A leucine on one of the target's helices lay in the middle of this site, with side chains from every CDR of the starting nanobody gathered around it. The target was a DUF465 domain-containing protein from the Rhizobium/Agrobacterium group, possibly just one domain of it.

Target sequence: MVERTLEEVVVMKRRDLARLHANEMNAALFPEPERHDDAIADEEKAEIQVTVAEIRERHRQELAAWVEANS

Starting nanobody: QVQLQESGGGLVQAGGSLRLTCALSERTSRTLALGWFRQPPGKEREFVASLRWIDDDTHYTDSVKGRFTISRDNAENTLYLQMNSLKTEDTAVYYCAASDNYYADSEEDYDYWGQGTQVTVSS

All structures and outcomes here came from predictions of the interface, and no affinity was measured. Numbering runs sequentially along each chain, with no antibody scheme. Mutations are always in the binder, and "the parent" means the best design at that point.

That leucine was the target's L29. At the start, the binder's L32 (CDR1), W53 and I54 (CDR2) and Y102 (CDR3) all rested against it. To one side, CDR1 reached a target loop carrying D38. To the other, the binder's Y103 lay against the target's helical H21 and M25 and hydrogen-bonded to H59.

The first candidate, R27Y+T31I+N101D, was predicted to be highly detrimental to binding. The binder's R27 had formed a salt bridge with the target's D38, while T31 made no lasting contact and N101 only grazed the target's A22. The variant could not be placed reliably. Losing the bridge or adding an acid to CDR3 may have hurt, but the mutations could not be separated, and none was kept.

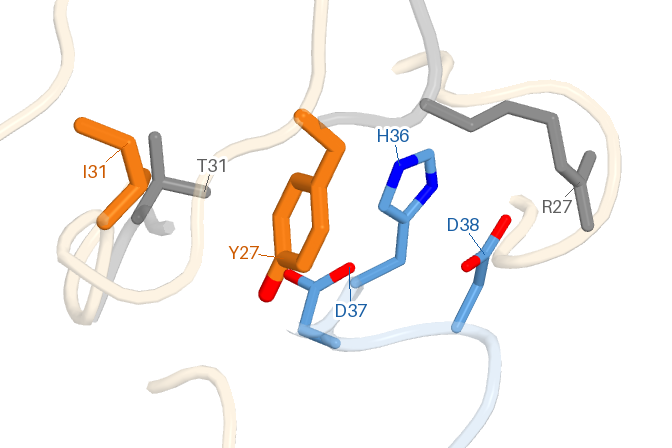
R27Y and T31I near the target's H36, D37 and D38, laid onto the parent's pose, with old side chains gray, new ones orange and target residues blue. Each close-up shows one of several predicted models, with close polar atoms joined by dashes; some don't hold up in repeat predictions, and the text doesn't count them.

For S29E+T31I+L32S, the model gave improved binding. In CDR1, E29 brushed the target's H36 where serine had brushed D37, and I31 just reached the target's F30. S32 only skimmed the target's N26, L29 and F30, which leucine had leaned against. Elsewhere, the binder's D55 gained a salt bridge to the target's R56. No single mutation could take the credit, but a bulky residue at 32 was apparently dispensable. This became the parent.

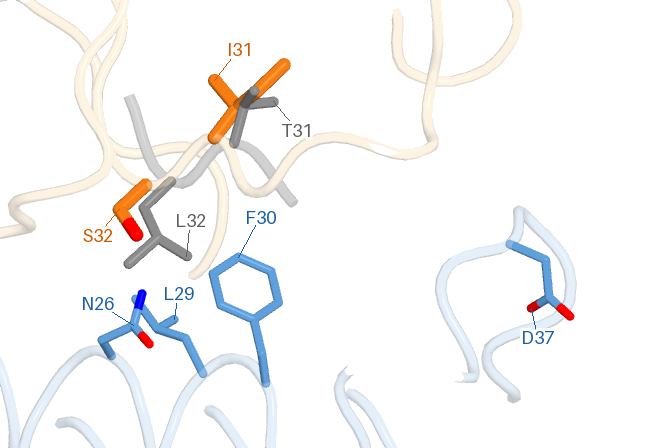
L32S and T31I with the target's N26, L29, F30 and D37.

The modelled interaction of the R27P variant gained strength over that parent. The arginine had rested against the target's D38, and proline merely touched H36. The binder's E29 now formed a salt bridge with the target's K45. Against that, the D55 bridge and some packing by the binder's R30 and I54 disappeared, and R30 came near the like-charged target R35. Proline restricts the backbone, so it may have held CDR1 in a shape that let E29 reach the lysine. R27P was carried forward into the new parent.

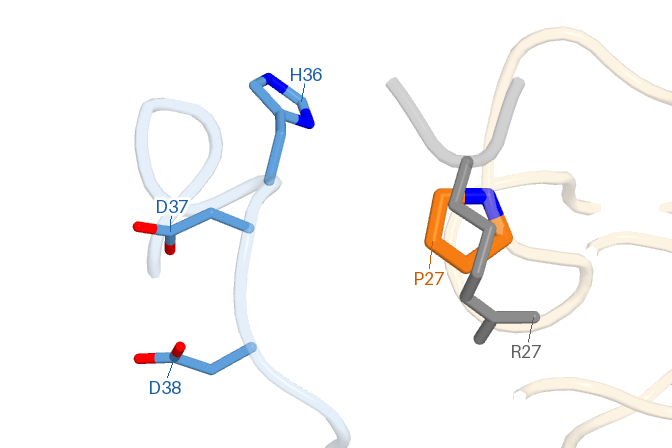
R27P beside the target's H36, D37 and D38.

With Y103D, affinity was expected to fall sharply. This CDR3 tyrosine had covered the target's H21, M25 and H59 and hydrogen-bonded to H59. Aspartate is short and charged, probably a poor substitute for a ring on that surface, and no dependable pose emerged.

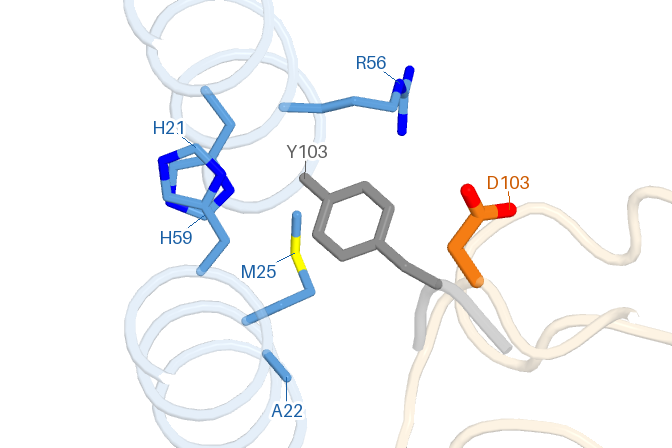
Y103D on the parent's pose, with the target's H21, A22, M25, R56 and H59.

I54T was predicted to be detrimental to binding. In CDR2, isoleucine had nestled against the target's L29, I48 and Q49, with a backbone hydrogen bond to Q49. Threonine traded all that for a hydrogen bond to the target's R56. The binder's W53 shifted from I40 toward I48 and Q49, and its D57 paired with R56. The new polar contacts apparently did not repay the lost hydrophobic fit, so isoleucine stayed.

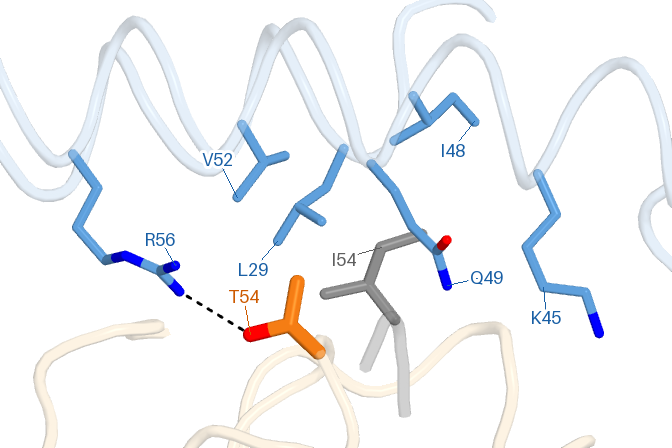
I54T among the target's L29, K45, I48, Q49, V52 and R56.

Y103I came out of the model with severely impaired binding. The complex was too uncertain to show any replacement for the tyrosine's contacts with the target's H21, M25 and H59. Taken with the aspartate, this suggested that hydrophobicity alone was insufficient, and that the ring's reach, its hydroxyl or both mattered.

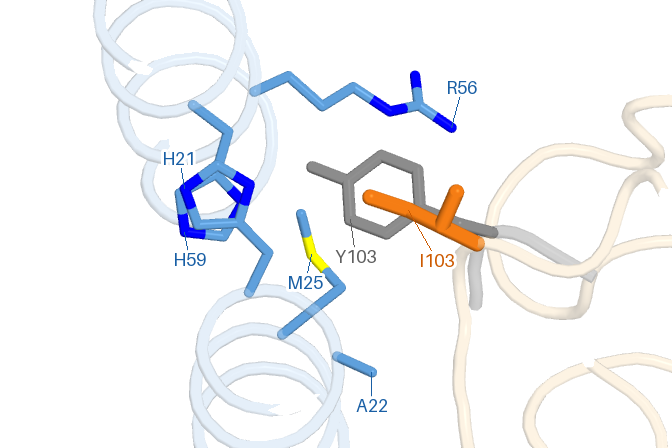
Y103I with the target's H21, A22, M25, R56 and H59.

The Y102S variant lost a great deal of predicted strength against the parent. Y102 had spanned the target's M25, L29, V52 and R56, hydrogen-bonding to the arginine. Serine keeps a hydroxyl but probably could neither cover that largely nonpolar patch nor reach as far, and the model found no convincing placement.

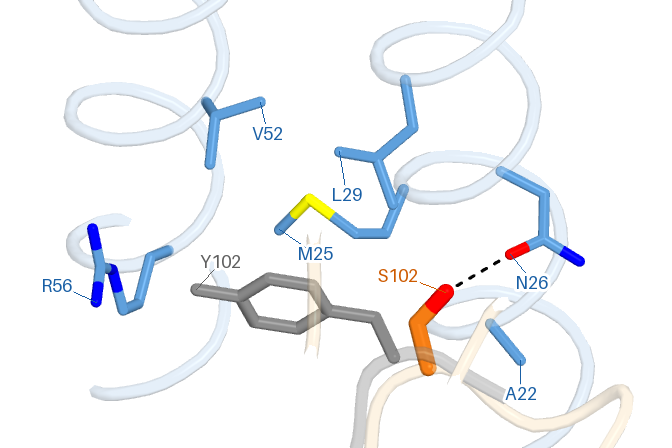
Y102S with the target's A22, M25, N26, L29, V52 and R56.

Given W53L+I54L+N101F, the expectation was a steep drop in affinity. The binder's W53 had lain against the target's L29, F30, I40 and K45, next to I54 on its own patch, while N101 sat against A22. All the replacements were hydrophobic, yet the binding mode became uncertain. Shape probably mattered, though the blame could not be divided.

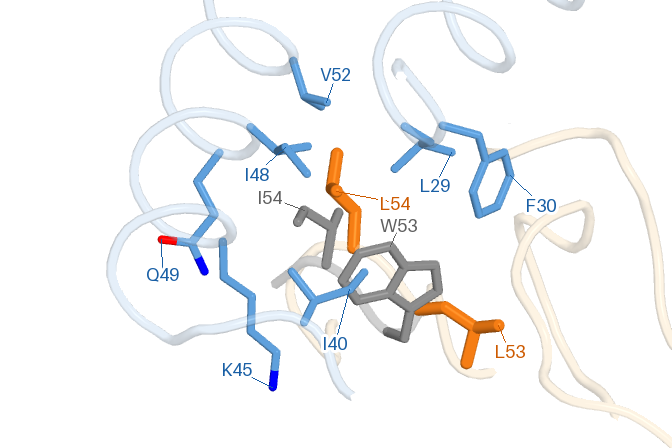
I54L and W53L on the parent's pose, with the target's L29, F30, I40, K45, I48, Q49 and V52.

On its own, N101Y was predicted to be very damaging to binding. Asparagine had fitted against the target's A22, whereas tyrosine only grazed A22 and N26. Farther off, the binder's E29 lost both its K45 bridge and its hydrogen bond to the target's I40 backbone, and W53 left the target's F30. Some contacts appeared, including the D55 bridge to R56, so the ring may have nudged the whole binder into a poorer seating.

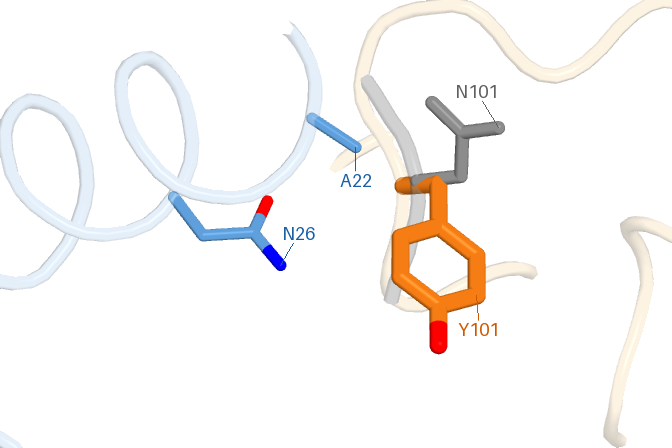
N101Y beside the target's A22 and N26.

The model reported impaired binding for R30A+D55S+Y102R. The binder's R30 had rested against the target's R35 and H36 and hydrogen-bonded to the backbone of R35 and D38. D55 had skimmed Q49, and Y102 had covered the patch around L29. The binder adopted a different pose in which none of the replacements held a contact. Removing anchors from both CDR1 and CDR3 was a plausible cause, and the parent stood.

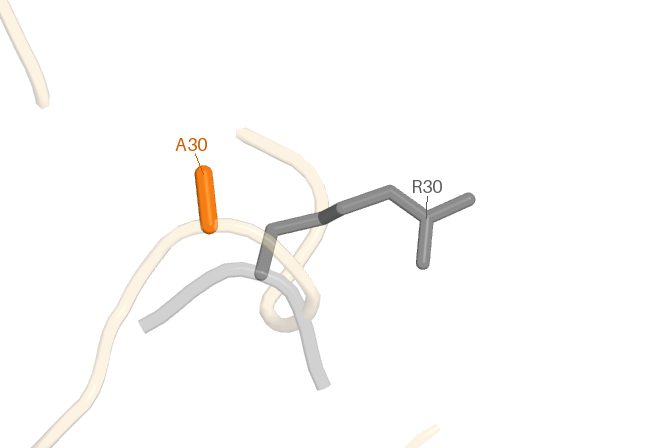
R30A, with the parent laid onto the variant's pose and no target residue close enough to draw.

The computed interaction of the N101S variant was far weaker than the parent's. Serine did not hold the contact with the target's A22. As with tyrosine, the binder's E29 lost K45 and W53 lost the target's F30, while D55 paired with R56. Excess bulk therefore could not be the whole explanation at 101.

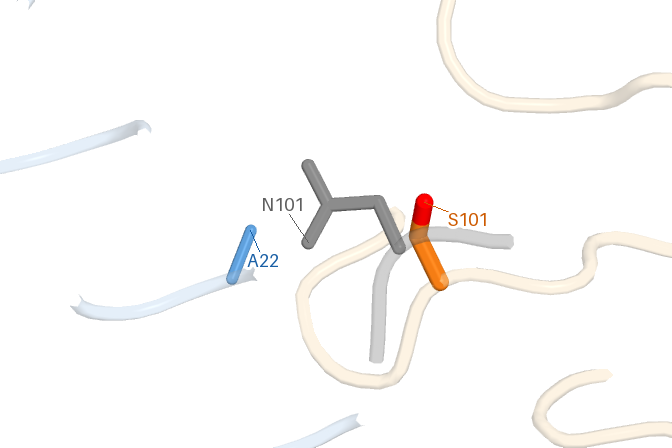
N101S beside the target's A22.

With N101Q, affinity was likewise expected to decrease greatly. Glutamine keeps the amide and adds one methylene, yet it made no lasting contact with the target. The binder's E29 lost its holds on the target's I40 and K45, and the D55 bridge returned. Asparagine's exact geometry may have shaped CDR3, since its modest contact with A22 hardly explained such sensitivity.

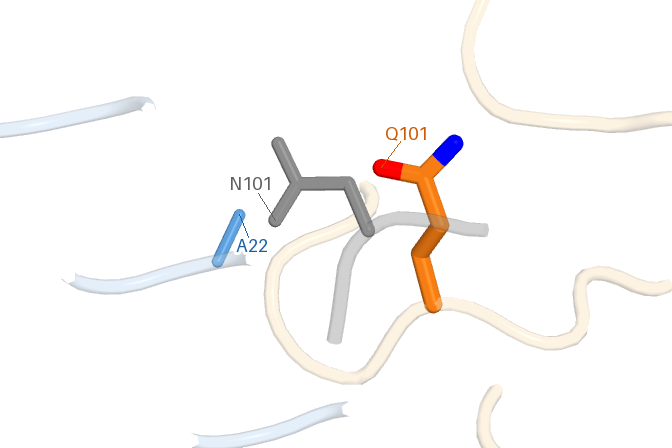
N101Q beside the target's A22.

E29D+D55Y+N101R was predicted to harm binding badly. It shortened the acid that reached the target's K45, enlarged a residue at the edge of Q49, and put a long cation where asparagine had met A22. No trustworthy pose resulted. The change at 101 might have been enough, so this said little about aspartate at 29.

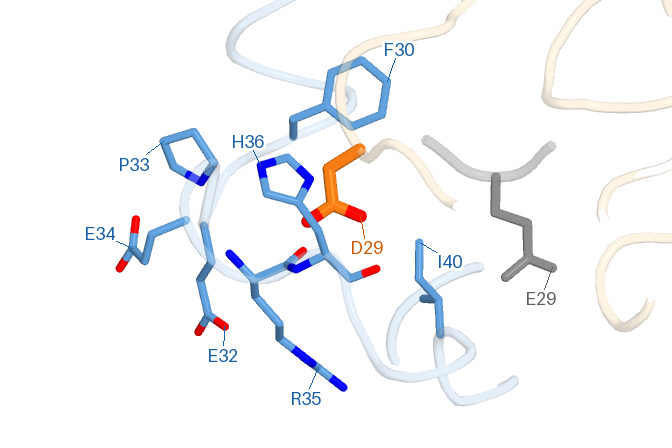
E29D on the parent's pose, with the target's F30, E32, P33, E34, R35, H36 and I40.

For E29Y alone, the model showed heavily impaired binding. Tyrosine only brushed the target's D38, giving up the K45 bridge and the hydrogen bond to the I40 backbone. The binder's W53 also came away from K45. A neutral ring cannot supply the glutamate's charge, and its bulk may have unsettled nearby packing.

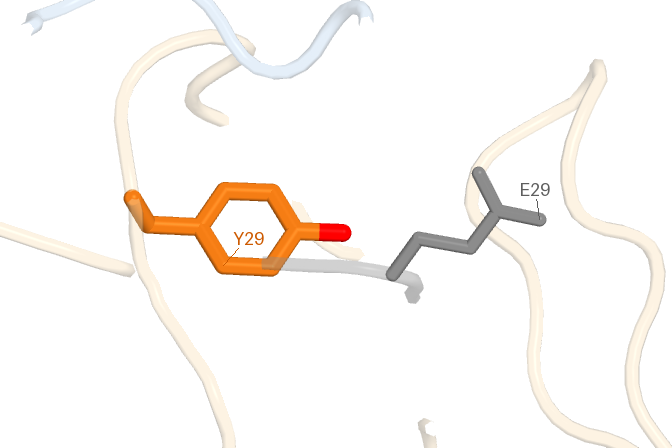
E29Y, with the parent laid onto the variant's pose and no target residue close enough to draw.

The E29S variant, which restored the starting residue, lost predicted strength against the parent, though less than E29Y. Serine just touched the target's F30 and made neither of the glutamate's polar contacts. The binder's R30 no longer sat near the target's R35, but that relief was apparently too small to compensate. This isolated the glutamate as useful in the proline-containing loop, and it stayed.

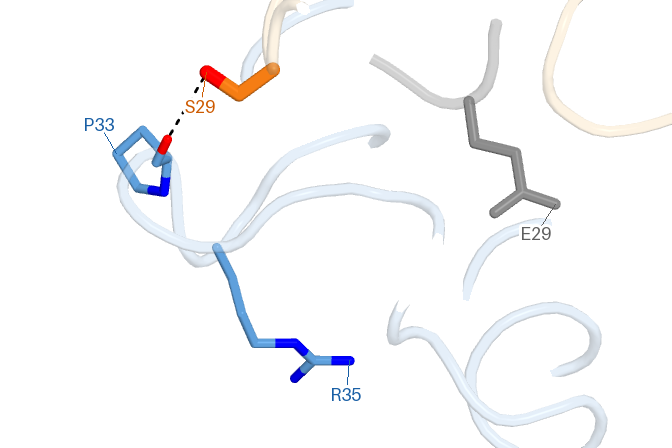
E29S with the target's P33 and R35, the parent laid onto the variant's pose.

With I54V+D100R+N101P, a large fall in affinity was expected. Valine trimmed the side chain facing the target's L29, I48 and Q49. Arginine reversed a charge at the fringe of N26, and proline constrained the backbone beside A22. The model could not settle on a complex, perhaps because CDR3 was distorted, and the individual effects remained unknown.

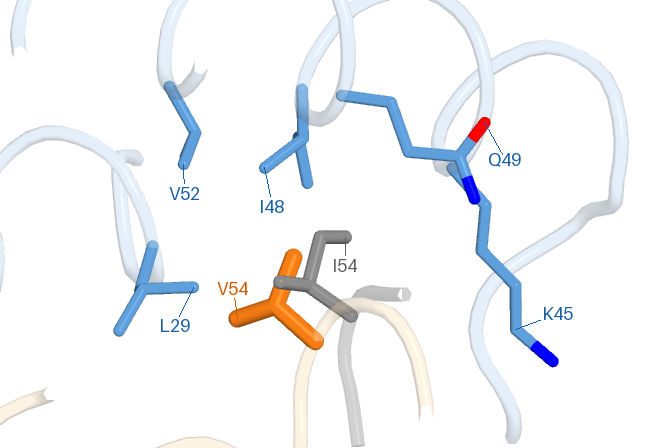
I54V on the parent's pose, with the target's L29, K45, I48, Q49 and V52.

N101T was predicted to be strongly detrimental to binding. Threonine is polar and close to asparagine in size, but branches nearer the backbone. With no reliable pose, the fate of the contact with the target's A22 was unclear, although the result again fitted a need for asparagine's particular shape.

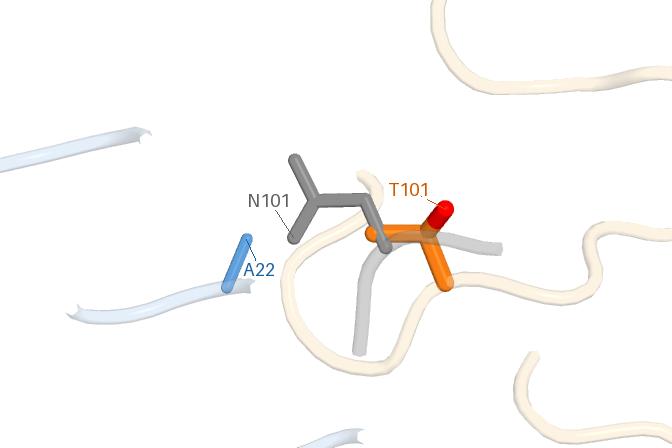
N101T beside the target's A22.

The model gave greatly impaired binding for E29Y+S32Q+Y103W. It removed the acid paired with the target's K45, lengthened a residue skimming N26, L29 and F30, and swapped the tyrosine bonded to H59 for a larger ring. The binder's position was left uncertain. E29Y had already been costly alone, so tryptophan at 103 could not be judged separately.

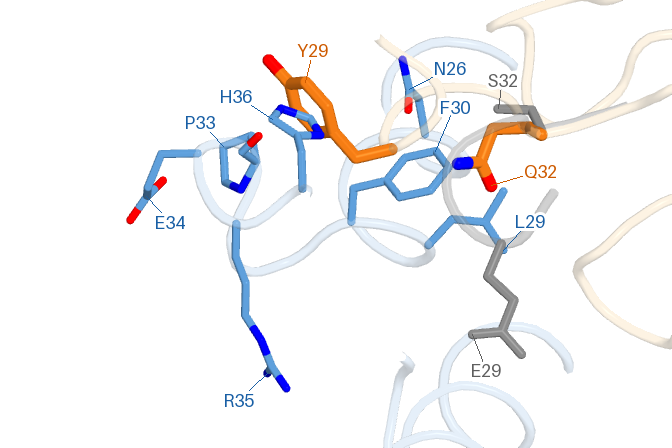
E29Y and S32Q on the parent's pose, with the target's N26, L29, F30, P33, E34, R35 and H36.

The best design overall was therefore the third candidate, carrying R27P+S29E+T31I+L32S, all in CDR1. It had a confidently modelled interface and was predicted to bind far better than the start.

Final nanobody: QVQLQESGGGLVQAGGSLRLTCALSEPTERISALGWFRQPPGKEREFVASLRWIDDDTHYTDSVKGRFTISRDNAENTLYLQMNSLKTEDTAVYYCAASDNYYADSEEDYDYWGQGTQVTVSS

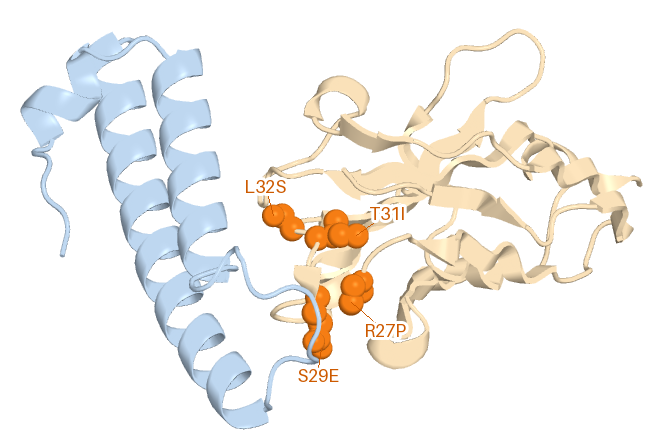
The whole final complex, with the target pale blue, the binder pale orange and side chains that differ from the start as orange spheres.

For this target, the predictions favored covering the surface around its L29 with large, well-fitted side chains. That meant isoleucine at binder position 54, tyrosine at 102 to span M25 and V52 and bond to R56, and tyrosine at 103 to meet H21 and H59. Asparagine at 101, against the target's A22, beat every replacement tried. In CDR1, they favored proline at 27 and glutamate at 29, reaching the target's K45 and I40 backbone. The binder's W53 and R30 also carried the interface, though neither was mutated alone, just as I31 and S32 were never isolated.

The predictions argued against shrinking the tyrosines, making position 54 polar, removing the charge at 29 or making even a conservative swap at 101. They also gave no reason to chase a salt bridge to the target's R56, which turned up in several candidates that lost more valuable contacts and were predicted to bind less well.